Target, Mu-like prophage FluMu G protein 2 from Haemophilus influenzae: MIEIEINNAQEITSALERLAQATAHRAPLMRSIAGTMESAVAQNFEVGGRPAWKKLKIRQGTPLVDTENLMASITSEYNNNEAIVGTNEPYAAIHQFGGKAGRGRKVAIPARPFLILTPQDEADILEDIQDYFQLLIK

Starting design, an 89-residue minibinder: QHLGLLINAYLVESEDGELEFEFEFEEFEFEPEGGASPLWLKITLDVEAFPRYEFREFARRYGLSDEQAEREERLYRRRVRRERRRRRR

Computed backbone of the complex, before any changes:
């Protein structure tokens, strides 16, 4: 929640002008959000999922990509409007969502969601957004 | 399955008459840009500073004349249109 104290018409006009500029030039905020997203993904790998991933069984856990390679492939990007975190690893999707692999699709691969934000991560991002806008106004 | 988060920011008036931002979250799926099979999570921040009818109410509440409010609304809408064009490029 961003609070603006406005006491007269000239202050309203100035606040609206600053607000328009803040909404147009927010790359520093989006960079911070991208960093938070990248850290959230790294934490999923470090702790084995949030919530915890199912433990692998011999027949379920044949890896299609090395976890360290998948982790190392994570990159982020941002601009004034968006923050993105992701990977180009060919098997990232089947690890994210789970599925069947191998000849005849006989190997079940459990989901191991790494590209996910917890409710706490979302709350932290919202707090950063609120703080950023409050600092820009006045 | 959700691969994106859209955050909409709205400027609203609180019970005390102060301006505040309220936020809404929307989950969405998006197609990755370029390349075979990238997997991405995206957060989009879209700011709608004023719903059309609320701008004039806020302006009048803070003592702008109708002429001042109309002028400021015109200037504000011009900035928003320019920003939307930049986003599309």
């Amino acid at each position: 929640m961003i609070e603006i104290e406005i006491n007269n018409a000239q202050e309203i006009t100035s606040a609206l002008e600053r607000l328009a500029q803040a909404t147009a030039h927010r790359a520093p905020l989006m960079r911070s959000i991208a960093g938070t997203m990248e850290s959230a993904v790294a934490q999923n790998f470090e702790v084995g999922g949030r919530p915890a991933w199912k433990k692998l069984k011999i027949r379920q856990g044949t890896p299609l990509v090395d976890t360290e390679n998948l982790m190392a492939s994570i990159t982020s990007e941002y601009n004034n409007n968006e923050a993105i975190v992701g990977t180009n690893e060919p098997y990232a999707a089947i690890h994210q969502f789970g599925g069947k692999a191998g000849r005849g699709r006989k190997v079940a691969i459990p989901a191991r969601p790494f590209l996910i934000l917890t409710p706490q991560d979302e709350a932290d991002i919202l707090e950063d957004i609120q703080d950023y806008f409050q600092l820009l106004i006045k | 399955q959700h691969l994106g988060l859209l955050i909409n920011a709205y400027l609203v008036e609180s019970e005390d008459g102060e301006l505040e931002f309220e936020f809404e979250f929307e989950e969405f799926e998006f197609e990755p840009e370029g390349g075979a099979s990238p997997l991405w999570l995206k957060i989009t921040l879209d700011v709608e500073a004023f719903p059309r009818y609320e701008f004039r109410e806020f302006a009048r509440r803070y003592g702008l004349s109708d002429e001042q409010a109309e002028r400021e609304e015109r200037l504000y809408r011009r900035r928003v249109r320019r920003e939307r064009r930049r986003r599309r490029r």

All structures and outcomes below were computed predictions, not measurements.

Trial 1 introduced E20V in the binder's second strand and S37N and R87Q in loops. The starting design could not be placed reliably on the target, so the old contacts were unknown. The complex was predicted to form about as readily, and the start remained the working design. Asn37 hydrogen-bonded to the backbone of target Asn88 and Glu89, and Gln87 to target Ala24, His25 and Asn80, while Val20 made only glancing contact. These bonds brought no evident benefit.

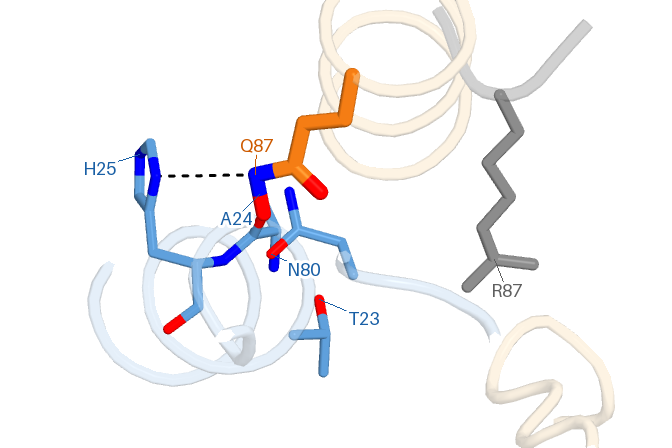
R87Q near target Ala24, His25 and Asn80, with the old binder laid onto the new pose, the old side chain gray, the new one orange and target residues blue. Throughout, dashed lines are the polar contacts of just the one model drawn; a bond that most other predictions lack is treated as absent in the text.

Trial 2 made A36E in a loop and R79L in the second helix, again without known prior contacts. The pair strengthened predicted binding and entered the working design. Leu79 rested against target Glu17, while Glu36 found no stable partner. Leucine may have helped seat the helix, although neither mutation was tested alone.

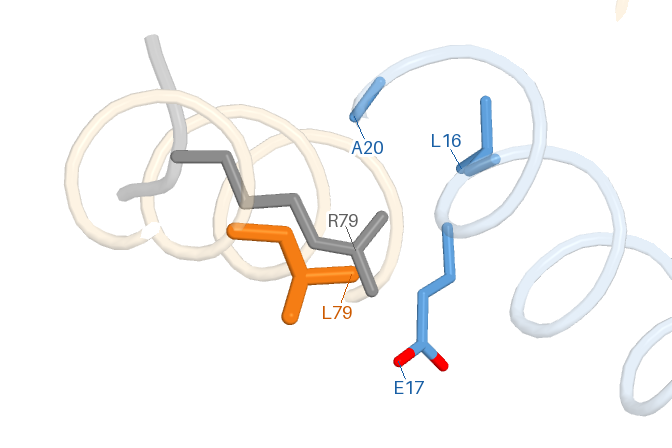
R79L beside target Leu16, Glu17 and Ala20.

Trial 3 combined F21L in the second strand with R87A in a loop. Phe21 had touched target Phe133 and Ile137, and Arg87 nothing consistently. Predicted affinity came out even with the working design, and both were dropped. Leu21 lay against target Glu122 instead, suggesting a shifted pose of similar quality, and Ala87 only grazed the target.

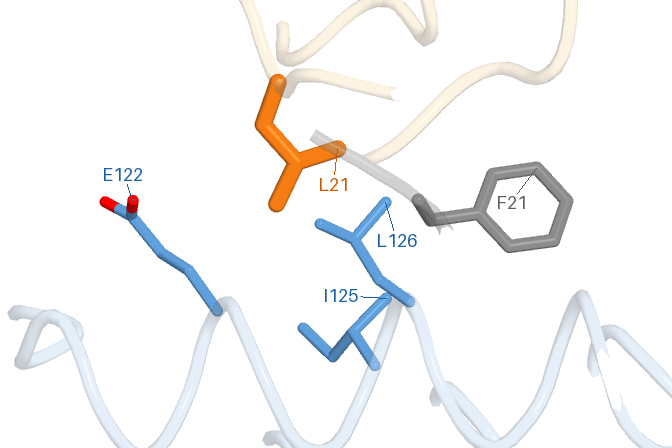
F21L near target Glu122, Ile125 and Leu126, with the old binder laid onto the new pose.

Trial 4 made K42M in the third strand and E54M in the first helix. Lys42 had lain against target Ile84 and formed a salt bridge with Glu82; binder Glu54 had no lasting contact. The prediction was a large improvement, and both mutations were kept. Met42 retained the same neighbors without the charge, Met54 reached target Leu19, Tyr132 and Phe133, and binder Phe50 gained target Thr23 and Arg26. Covering nonpolar surface with flexible, uncharged side chains probably helped, but the credit could not be divided.

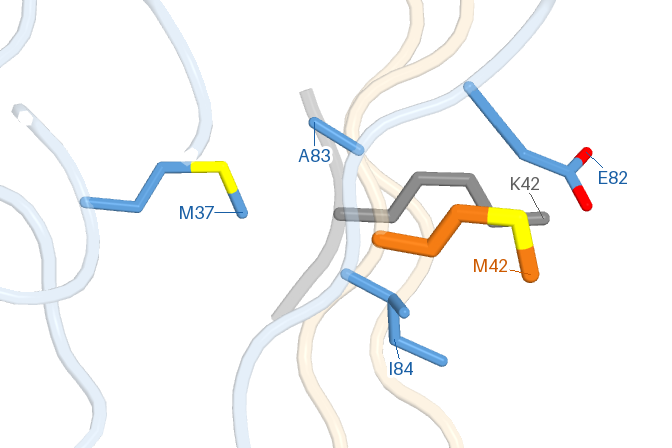
K42M beside target Glu82 and Ile84.

Trial 5 paired F21L with E57L in the first helix. Phe21 now sat against target Glu122 and Ile125, while Glu57 touched target Phe133 and hydrogen-bonded to Gln130. In silico, affinity hardly moved, so the working design stood. Leu21 kept only target Glu122, and Leu57 only target Phe133, suggesting that the lost hydrogen bond was worth little.

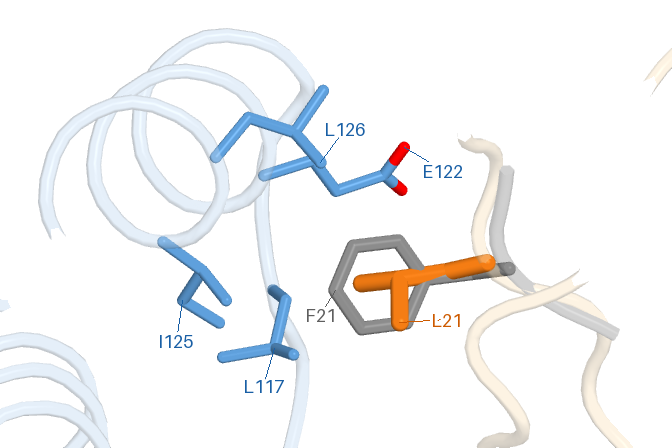
F21L among target Leu117, Glu122 and Ile125.

Trial 6 made W40R in the third strand and V47D in a loop. Trp40 had covered target Ile84 through Thr87 and hydrogen-bonded to Asn88; Val47 had no regular partner. The variant was expected to bind much as before and was set aside. Arg40 touched only target Ile84, while Asp47 formed a salt bridge with target Arg26. The new charge pair may have offset the lost packing, or both may have mattered little.

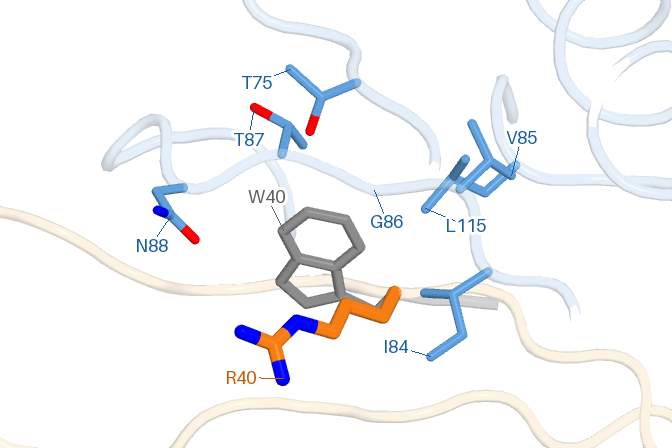
W40R over target Ile84 through Asn88.

Trial 7 tried V47D, at the same unengaged loop position, with Y62F in the first helix. Tyr62 had contacted target Glu11, Ile12, Ala15 and Ile137. The complex was predicted to form just as readily, and neither was kept. Phe62 retained all but Glu11, so the hydroxyl seemed dispensable. Asp47 again paired with target Arg26 without evident gain, perhaps because water competes well for such charges.

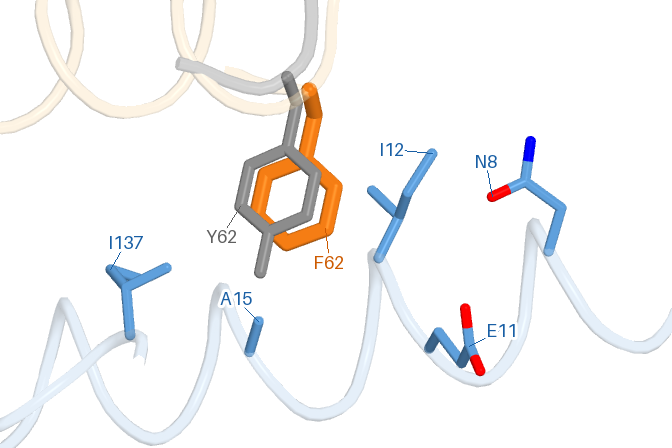
Y62F among target Glu11, Ile12, Ala15 and Ile137.

Trial 8 combined H2L, at a loop position with no steady contact, and M42K, where methionine had lain against target Glu82 and Ile84. The pair greatly weakened predicted binding and was discarded. Leu2 remained unengaged. Lys42 restored the salt bridge to target Glu82, but binder Phe50 lost target Thr23, Arg26 and Leu29. The reversion was the likelier cause, possibly because the bridge did not repay the cost of stripping water from lysine.

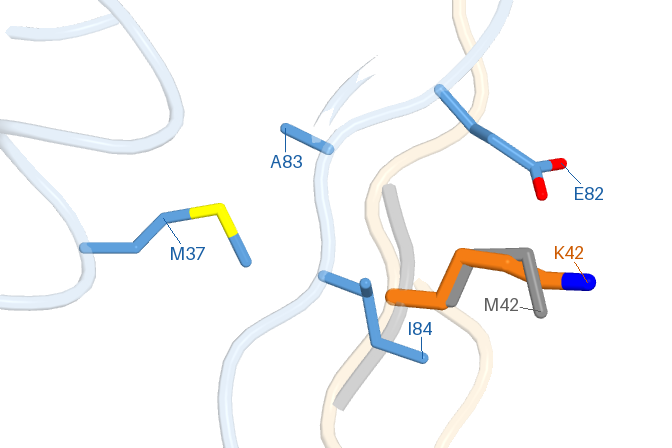
M42K beside target Glu82 and Ile84.

Trial 9 made E36V and W40R. Glu36 had brushed target Asn88, and Trp40 had spanned target Ile84 through Asn88. Computed affinity came out level, leaving the working design unchanged. Val36 packed against target Asn88, and Arg40 hydrogen-bonded to that residue and the Thr87 backbone. Binder Ser37, however, lost its backbone bond to Asn88, so the changes may have cancelled.

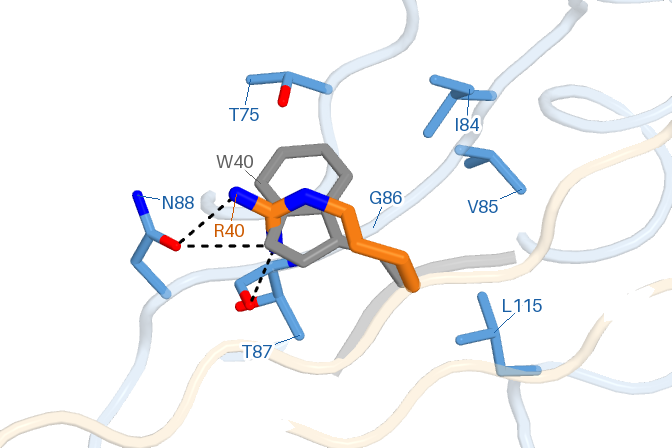
W40R near target Ile84, Thr87 and Asn88.

Trial 10 joined W40R to its strand neighbor L41F. Trp40 had the same contacts as before; Leu41 had touched target Met37, Val85, Leu115 and Leu117 and paired backbones with Val85. The prediction was a probable wash, and neither was adopted. Arg40 held only target Ile84. Phe41 preserved the backbone bond and traded packing on target Val85 for Ile116, suggesting room for a ring but no need for one.

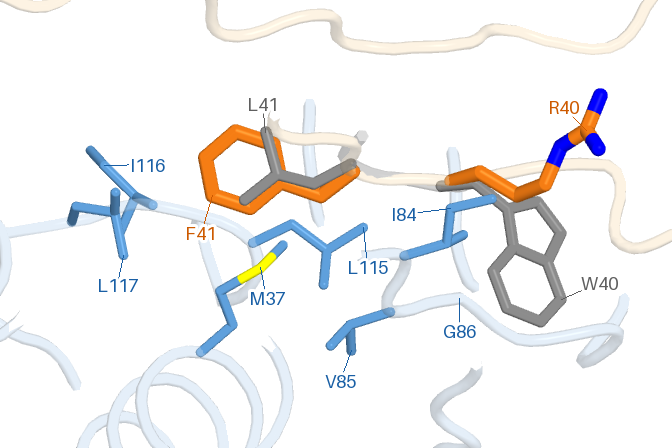
L41F and W40R among target Met37, Ile84, Val85, Leu115 and Leu117.

Trial 11 combined F21L with P51D and F55I in the first helix. Phe21 had touched target Glu122 and Ile125, Pro51 target Thr23, and Phe55 target Leu16. In silico, affinity was essentially unaltered, and the working design stayed. Leu21 kept target Glu122, while Asp51 and Ile55 only skimmed the surface. New contacts from binder Leu11 and Leu19 to target Ile129 may have compensated.

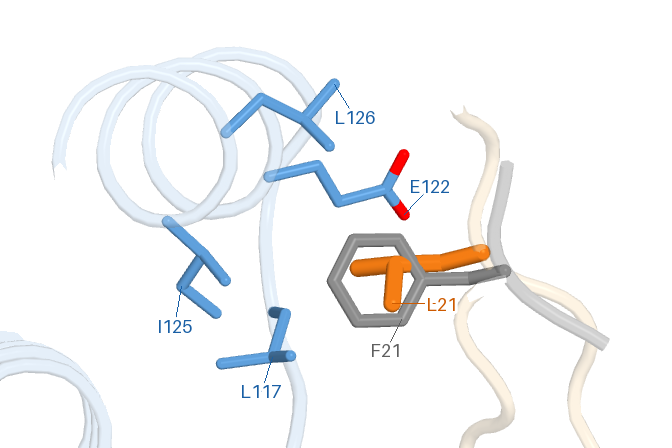
F21L near target Glu122, Ile125 and Leu126.

Trial 12 made M42I and the loop mutation L64Y. Met42 had rested on target Glu82 and Ile84, and Leu64 had just reached target Ile12. The variant was predicted to bind far less avidly and was rejected. Ile42 kept both neighbors and Tyr64 grazed target Ile4 and Ile6, so the local contacts did not explain the drop. Binder Ser37, Leu39 and Ile43 each lost a contact, hinting that branched isoleucine disturbed the strand's fit, though Tyr64 could also have been responsible.

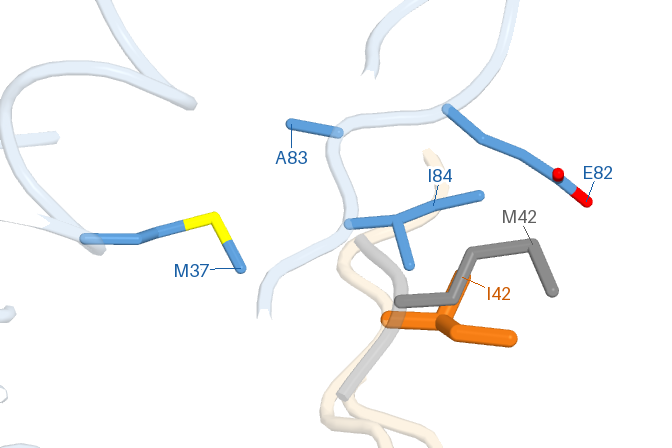
M42I beside target Glu82 and Ile84.

Trial 13 paired F21L with R61H in the first helix. Phe21 had contacted target Glu122 and Ile125; Arg61 had lain along target Phe133 and Ile137 and hydrogen-bonded to Gln134. The modelled complex formed about as readily, and neither mutation was retained. Leu21 kept both partners, whereas His61 kept only target Ile137, implying that arginine's longer reach was not essential.

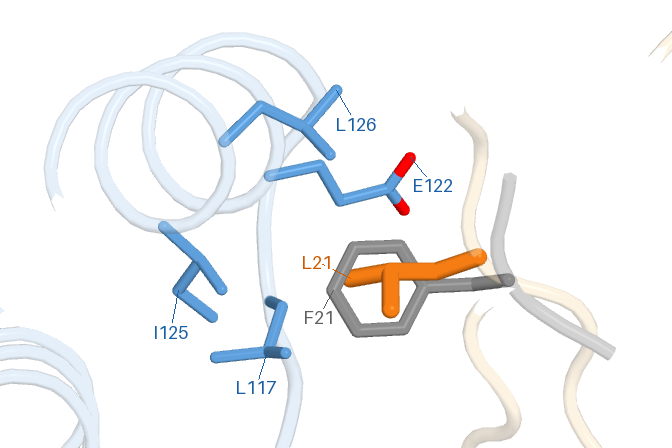
F21L beside target Glu122 and Ile125.

Trial 14 made L11P in the first strand and L75R in the second helix. Leu11 had lightly touched target Ile125, Leu126 and Ile129, and Leu75 had packed against target Leu16. The pair weakened predicted binding and was dropped. Pro11 had no stable contact, while Arg75 kept target Leu16 and added a salt bridge to Glu17. Proline lacks a backbone amide hydrogen and may have distorted the binder's sheet, although a charge beside target Leu16 could also have hurt.

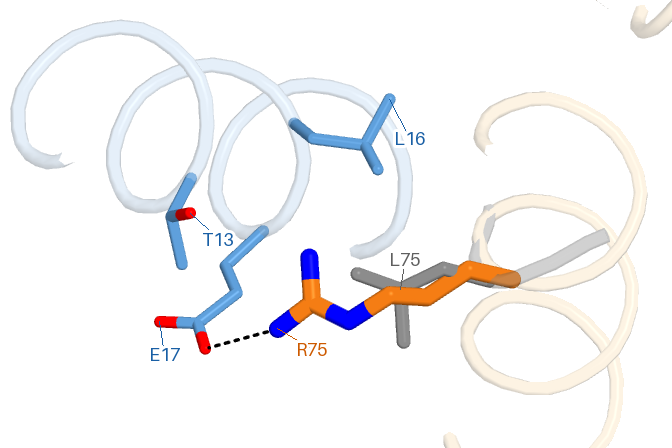
L75R near target Thr13, Leu16 and Glu17.

Trial 15 combined F21L, W40R and, also in the third strand, T44V. Phe21 had touched target Glu122 and Ile125, Trp40 target Ile84 through Asn88, and Thr44, faintly, target Asn81 and Glu82. Predicted affinity came out behind, and the working design stood. Leu21 moved onto target Ile125, Leu126 and Ile129, Arg40 bonded to target Thr87 and Asn88, and Val44 met target Glu82. Binder Leu5 and Phe25 both lost target Phe97. Since the other two mutations had been tolerated before, suspicion fell on T44V or the combination.

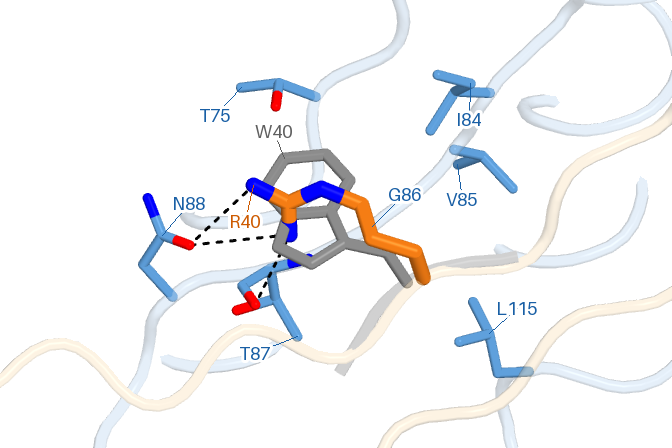
W40R along target Ile84 through Asn88.

Trial 16 brought together W40R, E57L and Y62F. Trp40 had covered target Ile84 through Asn88, Glu57 had engaged target Gln130 and Phe133, and Tyr62 target Glu11, Ile12, Ala15 and Ile137. The prediction was a slight improvement, and all three joined the working design. Arg40 touched target Ile84 and hydrogen-bonded to Asn88 and the Thr87 backbone, Leu57 kept target Phe133, and Phe62 kept the tyrosine's partners. Each had appeared in a neutral trial, so small effects may have added up; the contacts offered no clear explanation.

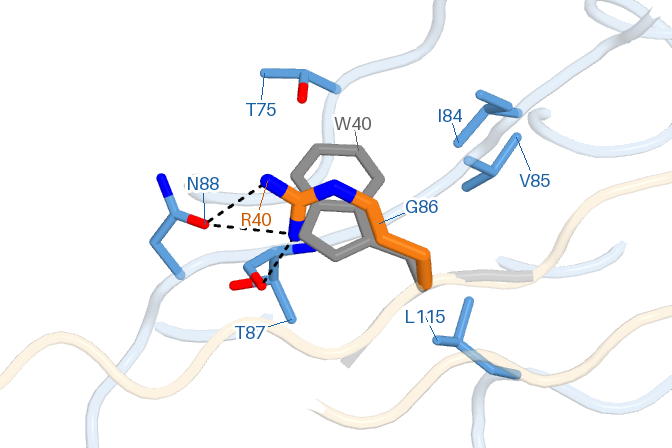
W40R beside target Ile84, Thr87 and Asn88.

Trial 17 made L5Y in the first strand, E36P in a loop and F50L in the first helix. Leu5 had touched target Phe97, Glu36 target Asn88, and Phe50 target Thr23, Arg26 and Leu29. The variant was expected to bind just as before and was not kept. Tyr5 added target Ala93, Pro36 lost contact, and Leu50 held only target Leu29. Gains around the sheet may have balanced the smaller helix side chain.

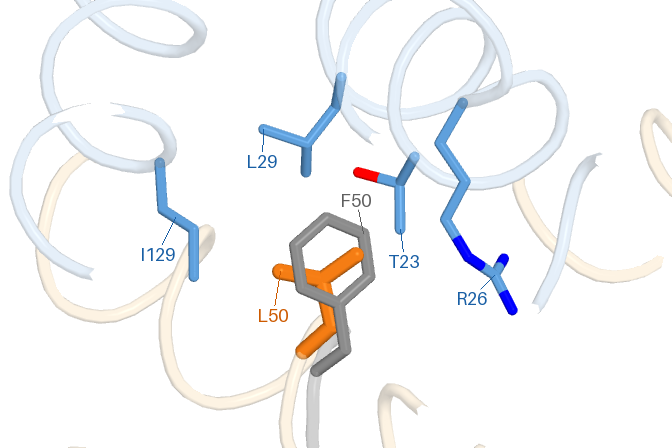
F50L among target Thr23, Arg26 and Leu29.

Trial 18 combined F23E in the second strand with E36P and L41Y. Phe23 had grazed target Glu122, Glu36 had touched target Asn88, and Leu41 target Met37, Leu115 and Leu117. The complex was predicted to form as readily, and the working design stayed. Glu23 sat near the like charge of target Glu122, Pro36 touched target Asn88, and Tyr41 lost target Met37 but kept the backbone bond to Val85. That preserved strand pairing may explain the tolerance.

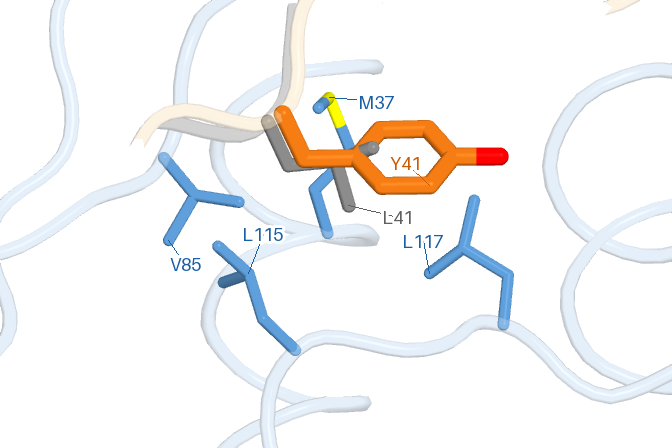
L41Y among target Met37, Val85, Leu115 and Leu117.

The best design came from trial 16. It carried A36E, W40R, K42M, E54M, E57L, Y62F and R79L, had a confidently modelled interface, and was predicted to bind far better than the start.

Final design: QHLGLLINAYLVESEDGELEFEFEFEEFEFEPEGGESPLRLMITLDVEAFPRYMFRLFARRFGLSDEQAEREERLYRRLVRRERRRRRR

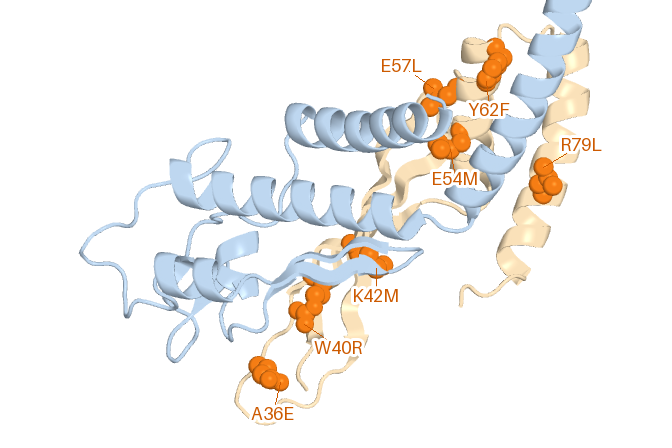
The final complex, with the target pale blue, the binder pale orange and side chains that differ from the start as orange spheres.

The predictions favored a binder that paired a strand with the target's sheet and laid nonpolar side chains over its helices. Binder Leu39, Leu41 and Ile43 made backbone bonds to target Thr87, Val85 and Ala83, respectively, while packing against hydrophobic residues. Position 41 also accepted aromatic rings, and position 40 tryptophan or arginine. Position 42 appeared to prefer uncharged, unbranched methionine.

On the binder's first helix, the favored residues were hydrophobic: Met54 against target Leu19, Tyr132 and Phe133, and Phe58 and Phe62 against target Ile12, Ala15 and Ile137. On the second, Tyr76 and Leu79 covered target Leu16 and Ala20. Binder positions 39, 43, 58 and 76 were never varied, so their roles rested on the modelled structure alone.

The predictions argued against lysine or isoleucine at binder position 42 and, less firmly, proline in the first strand or valine at 44, though each was tested alongside other mutations. No variant that added a salt bridge at a mutated position improved predicted binding, whereas every gain included replacing a charged residue with a nonpolar one that touched the target.